# Tuning a nanobody against a winged helix-turn-helix protein

A phenylalanine on a helix stands out in the site this nanobody covers on its target, a winged helix-turn-helix domain-containing protein. All structures and outcomes described here come from a model's predictions, and none has been measured.

Target sequence: MEKATEIKLTKSEQRVFDYMVQFGSITSLEAITDLGNTRLSATIFTLKKKGVVIGGETITVTNRFKEKRYVKRYYIG

Starting nanobody: EVQLLESGGGEVQPGGSLRLSCAASGFTVEDYILSWYRQAPGKQREWVSVIWGNDRTHYAESVKGRFTISRDNAKNTLYLQMSSLRAEDTAVYYCTSRGMKVSSSGILRLYWGQGTLVTVKP

The two are predicted to dock like this:
Amino acid sequence: MEKATEIKLTKSEQRVFDYMVQFGSITSLEAITDLGNTRLSATIFTLKKKGVVIGGETITVTNRFKEKRYVKRYYIG
Amino acid sequence: EVQLLESGGGEVQPGGSLRLSCAASGFTVEDYILSWYRQAPGKQREWVSVIWGNDRTHYAESVKGRFTISRDNAKNTLYLQMSSLRAEDTAVYYCTSRGMKVSSSGILRLYWGQGTLVTVKP
């Protein structure tokens, strides 16, 4: 069936979704710095509950002190 | 009007390969996020893979290394190359698309094809 599914997003959900569309992914640091969202995992959770498929991957970054840090990066599935 | 038409499903032996196609009309595939989903009998629909307009791709862990998503912008068509097929890959496969913008009223619209059946014989 060639149906469209419609999902209503809150403003914070829309901002996170649009960010992932524009930039390909989002991390908690980007959510804070670029969107002012300090609760990215909660926003991702509600997006998923509404039926938005969101994948995640753990990426490794090396900070300026040469320490490995593990960061969750979310993307639209 | 947006339309998505899947093809390429069929029966295959374990270890076999199939290529699924999804012909799109009513939009330009390069402007949309395109995904494959699948639904096995009695199970919930499951995400398989996604490709973006900039060719960034992601895969479900269960298919990583065996499936390849791709897009042909000239033919306005999405593909899923499946290899090393297993019985658990048996499902109806759906392509989907969504625009890169949420509407001004906050509505996200996701379009679905009709599905194509892939059966991997035990």

Numbering runs sequentially along each chain, not by an antibody scheme. At the start, the binder's CDR3 pairs backbone to backbone with the target's strand at T5, I7 and L9, and also reaches the phenylalanine, F17. CDR1, CDR2 and part of the framework cover the target's C-terminal Y75, I76 and G77. Each trial mutates the template, meaning the best design so far.

## 1. What does R56Q do in CDR2?

The mutation is predicted to be harmless but brings no gain, so the template stays. The binder's R56 sits near another positive charge, the target's R73. Glutamine removes that pairing, rests against the target's G24 and hydrogen-bonds to its backbone. The unchanged outcome suggests that the repulsion costs little.

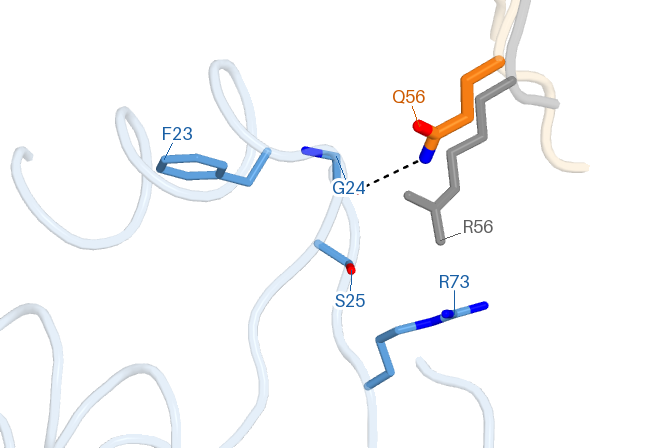
R56Q is shown with the old side chain in gray, the new one in orange, and the target's F23, G24, S25 and R73 in blue. Each close-up shows one of several predicted models, with close polar atoms joined by dashes; the text counts only contacts that most of the models share.

## 2. How does I107D in CDR3 fare?

Predicted binding is far weaker, and isoleucine is kept. The binder's I107 lies against the target's E6 and K8, whereas the variant cannot be placed reliably. Aspartate offers less nonpolar surface, may repel E6 and generally suits strands poorly; any of these could unsettle the pairing.

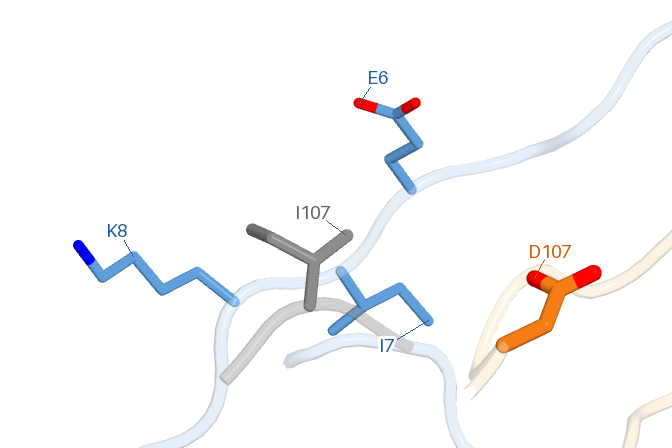
I107D is laid onto the template's pose beside the target's E6, I7 and K8.

## 3. What follows from Y111K in CDR3?

This mutation is predicted to be very harmful and is dropped. The binder's Y111 covers the target's small, nonpolar A4, and with lysine no dependable binding arrangement emerges. A flexible, charged chain is probably a poor substitute for the broad ring.

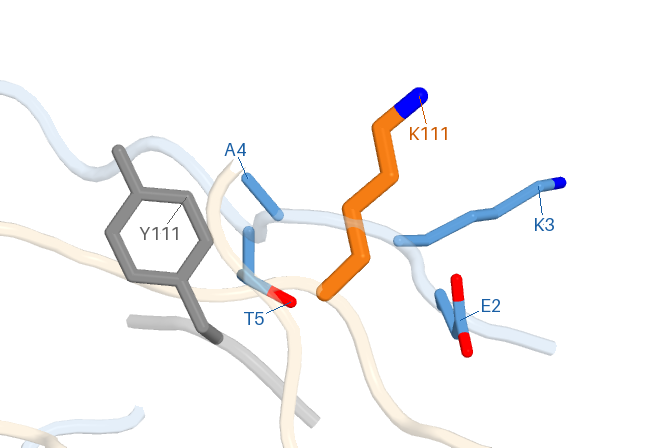
Y111K is overlaid on the template's pose near the target's E2, K3, A4 and T5.

## 4. What happens with H58R/R98I/L110S?

Together they leave predicted binding about level, and none is adopted. In CDR2, R58 keeps histidine's contact with the target's Y75 and adds a hydrogen bond to it. In CDR3, I98 gives up arginine's contacts with the target's I76 and G77, while S110 retains the backbone bond to T5, which needs no particular side chain.

The binder's S35 and W112 also lose hydrogen bonds, and its R56 no longer sits near the target's R73. Gains and losses may cancel.

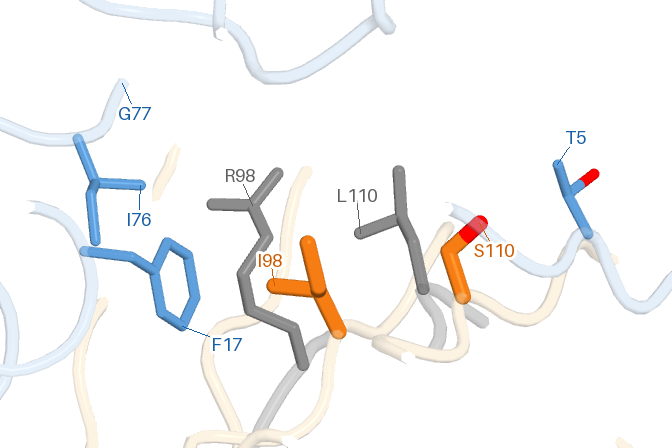
L110S and R98I appear with the target's T5, F17, I76 and G77.

## 5. What is the effect of R109K in CDR3?

The swap is predicted to be harmless, with no benefit, so arginine remains. Lysine loses contact with the target's A4 but preserves the salt bridge to E6. Either positive side chain appears to serve this acidic partner.

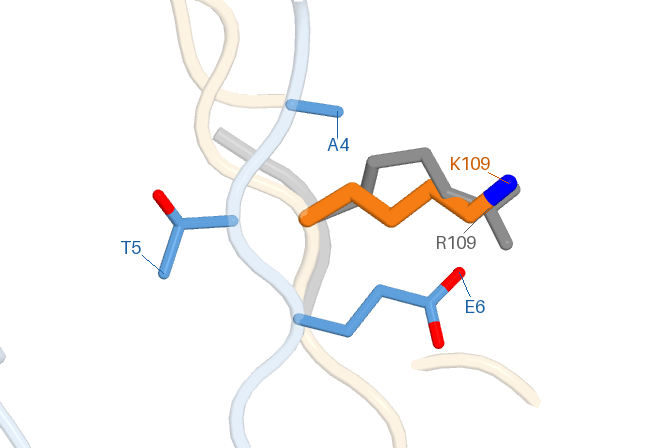
R109K is shown beside the target's A4, T5 and E6.

## 6. How does R56Y/R98L/L108F compare?

Predicted binding is weaker, and the template stands. There, R56 in CDR2 lies near the target's R73, while in CDR3, R98 meets I76 and G77 and L108 nestles against L9 and F17. The variant's placement is too uncertain to read new contacts. A ring at binder position 108 might crowd its neighbours, but the three effects cannot be separated.

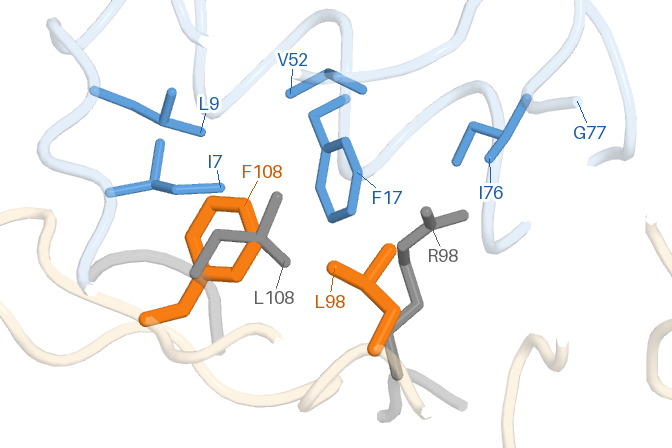
L108F and R98L are drawn among the target's I7, L9, F17, V52, I76 and G77.

## 7. What does W52M do in CDR2?

It is predicted to be helpful, and the variant becomes the template. Tryptophan spans the target's M20, V21, G24 and I76, whereas methionine lies against G24 and Y75. These contacts alone do not explain the gain, though a slimmer, flexible side chain may let the surfaces settle together more easily.

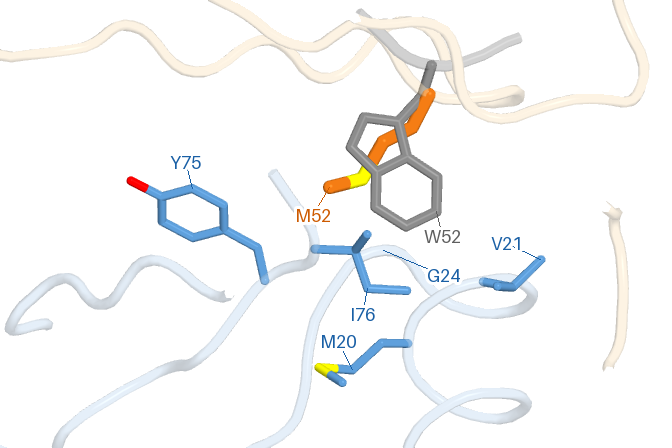
W52M is shown with the target's M20, V21, G24, Y75 and I76.

## 8. What about M52I at the same position?

Predicted binding hardly moves, so methionine stays. Isoleucine lets go of the target's G24 and Y75 and only grazes I76. This suggests that shedding tryptophan's bulk matters more than any particular contact methionine makes.

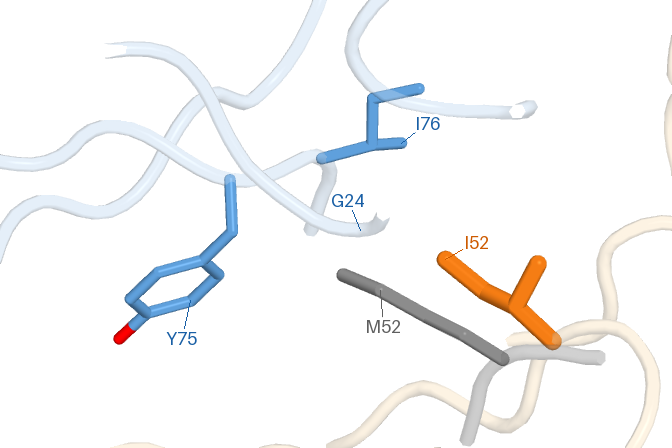
M52I appears beside the target's G24, Y75 and I76.

## 9. What follows from V50S/H58I/R109H?

The combination is predicted to be very harmful and is discarded. In the template, V50 and H58 of CDR2 touch the target's G77 and Y75 respectively, and R109 of CDR3 forms the salt bridge with E6. The variant has no trustworthy placement. Mostly uncharged histidine could forfeit that bridge, and serine removes nonpolar surface, but no single mutation can be blamed.

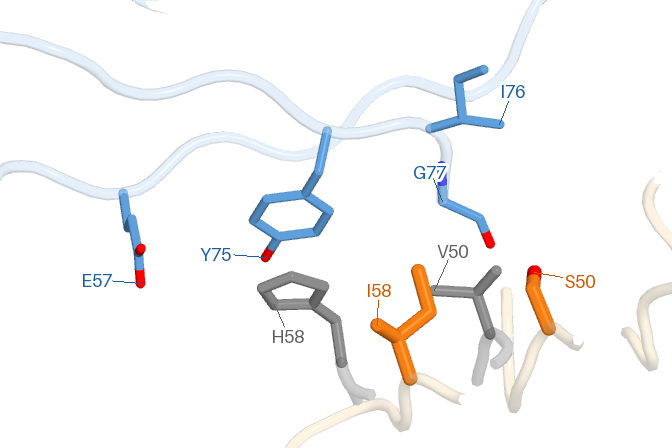
H58I and V50S are drawn with the target's E57, Y75, I76 and G77.

## 10. What happens with H58R/R98L/V102P?

Predicted binding is stronger, and all three enter the template. In CDR2, R58 extends histidine's contact with the target's Y75 to include G77. In CDR3, position 98 trades the target's I76 and G77 for F17, a natural partner for leucine. P102 keeps valine's contacts with Q14 and F17, loses L9 and D18, and may stiffen the loop.

The binder's I33 also shifts from the target's V21 to F17 and its M52 gains I76, while its S35 and V50 release G77. Closer nonpolar cover of F17 is a plausible cause, but credit belongs to the set: H58R and R98L each appear in earlier combinations that bring no gain.

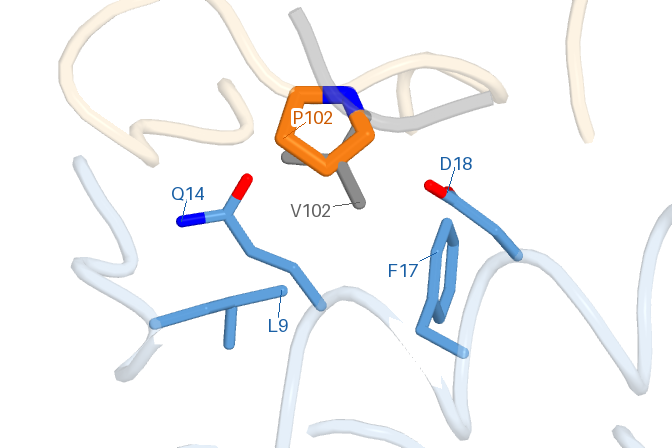
V102P is shown against the target's L9, Q14, F17 and D18.

## 11. How does G99D in CDR3 fare?

This mutation is predicted to be helpful and is carried forward. Glycine and aspartate both merely brush the target's F17, so the contacts offer no explanation. Replacing a flexible glycine may steady the loop.

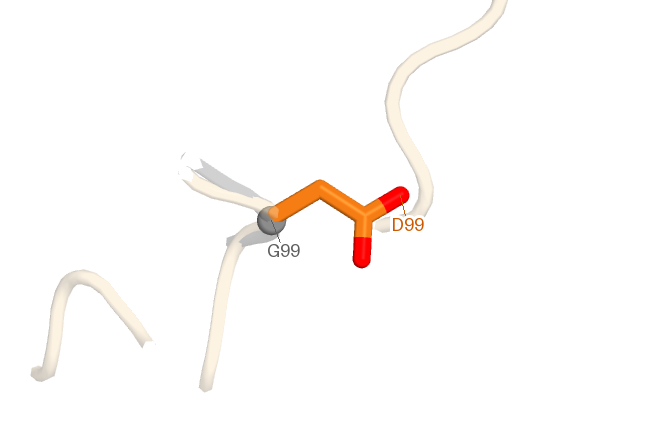
G99D is shown with no target residue near enough to be drawn.

## 12. How does R58M/P102R/S103Q compare?

Predicted binding is much weaker, leaving the template unchanged. In CDR2, M58 still meets the target's Y75 and G77, and in CDR3, Q103 skims Q14 as serine does. R102 abandons proline's contacts with Q14 and F17 and scarcely reaches D18. The binder's M52 and I107 also lose the target's V21 and K8. Uncovering the helix may be the main cost, though no variant isolates it.

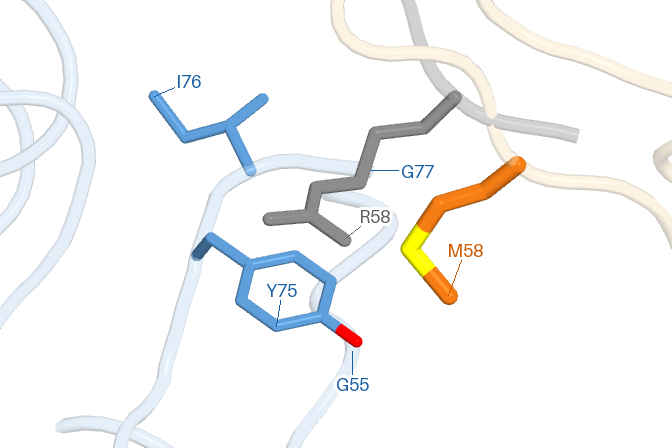
R58M appears with the target's G55, Y75, I76 and G77.

## 13. What is the effect of L98N in CDR3?

It is predicted to be very harmful, so leucine is retained. Leucine rests on the target's F17, which the similarly sized but polar asparagine hardly reaches. The binder's I33 and I107 also slip from the target's I76 and K8. In this template, nonpolar contact at position 98 seems to support the wider interface.

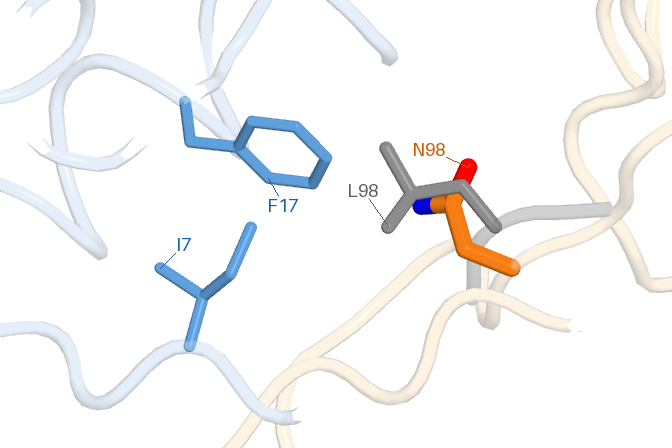
L98N is drawn beside the target's I7 and F17.

## 14. What does G106K do in CDR3?

Predicted binding is weaker, and glycine stays. Lysine keeps the backbone hydrogen bond to the target's L9 and adds contacts with L9, K11 and Q14, while the binder's I107 loses K8. Positive charge near K11, or the loss of glycine's backbone freedom, may outweigh the added contact.

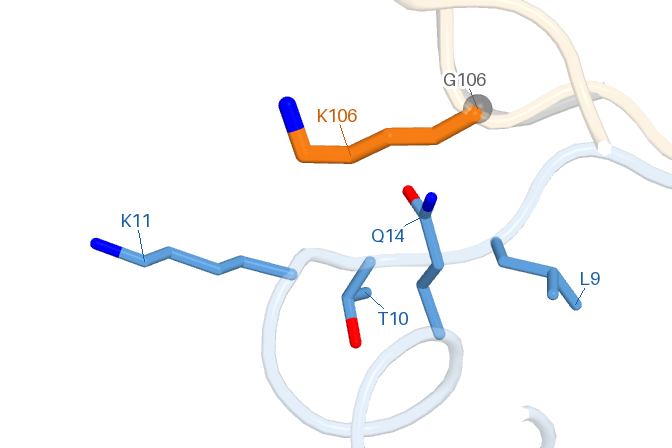
G106K is shown near the target's L9, T10, K11 and Q14.

## 15. What follows from K101R in CDR3?

The exchange is predicted to be harmful and is not kept. Lysine only skirts the target's F17 and D18, and arginine makes no lasting contact. With the charge preserved and so little contact to lose, the cause is unclear.

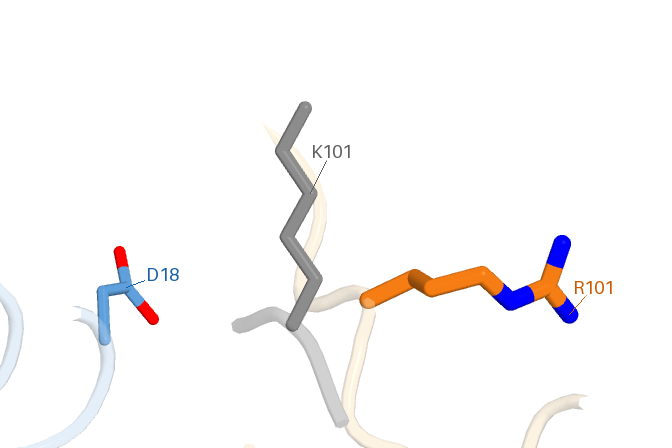
K101R appears with the target's D18.

## 16. How does I107Y in CDR3 fare?

Tyrosine is predicted to be harmless but no improvement, so the template holds. It lies across the target's E6 and K8 as isoleucine does, although the binder's R109 packs less against E6. Set beside I107D, this suggests that the position accepts different bulky, uncharged side chains that suit a strand.

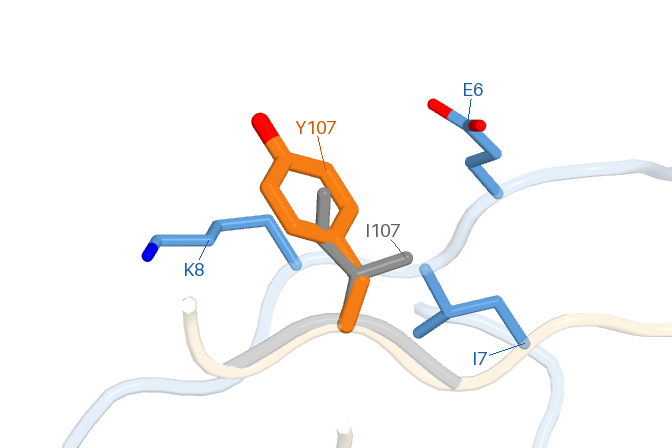
I107Y is shown beside the target's E6, I7 and K8.

## The resulting design

The best design carries W52M/H58R/R98L/G99D/V102P. Its predicted binding is far stronger than the starting nanobody's, and its interface is modelled with moderate confidence.

Final sequence: EVQLLESGGGEVQPGGSLRLSCAASGFTVEDYILSWYRQAPGKQREWVSVIMGNDRTRYAESVKGRFTISRDNAKNTLYLQMSSLRAEDTAVYYCTSLDMKPSSSGILRLYWGQGTLVTVKP

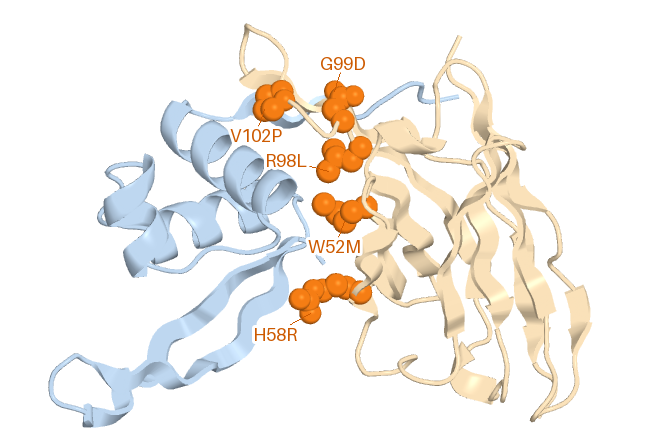
The whole final complex shows the target in pale blue and the binder in pale orange, with side chains that differ from the start as orange spheres.

## What this target wants from a binder

Along the target's strand from T5 to L9, the predictions favor backbone pairing through binder positions 106, 108 and 110. Around that pairing they favor glycine at 106, a bulky uncharged residue at 107, arginine or lysine at 109 facing the target's E6, and tyrosine at 111 over its A4.

Around the target's F17, they favor a nonpolar cluster of the binder's I33, L98, P102 and L108, with the clearest evidence for L98. Aspartate is preferred to glycine at binder position 99, despite little contact. Near the target's C terminus, methionine or isoleucine suits binder position 52 better than tryptophan, and the binder's R58 covers Y75 and G77. Its framework residues Y37 and W47 rest on the target's V53 but are untested.

The predictions disfavor aspartate at binder position 107, lysine at 106 or 111, asparagine at 98 and arginine at 101. They also caution against judging by contacts alone, since a side chain can touch more of this target and still weaken predicted binding.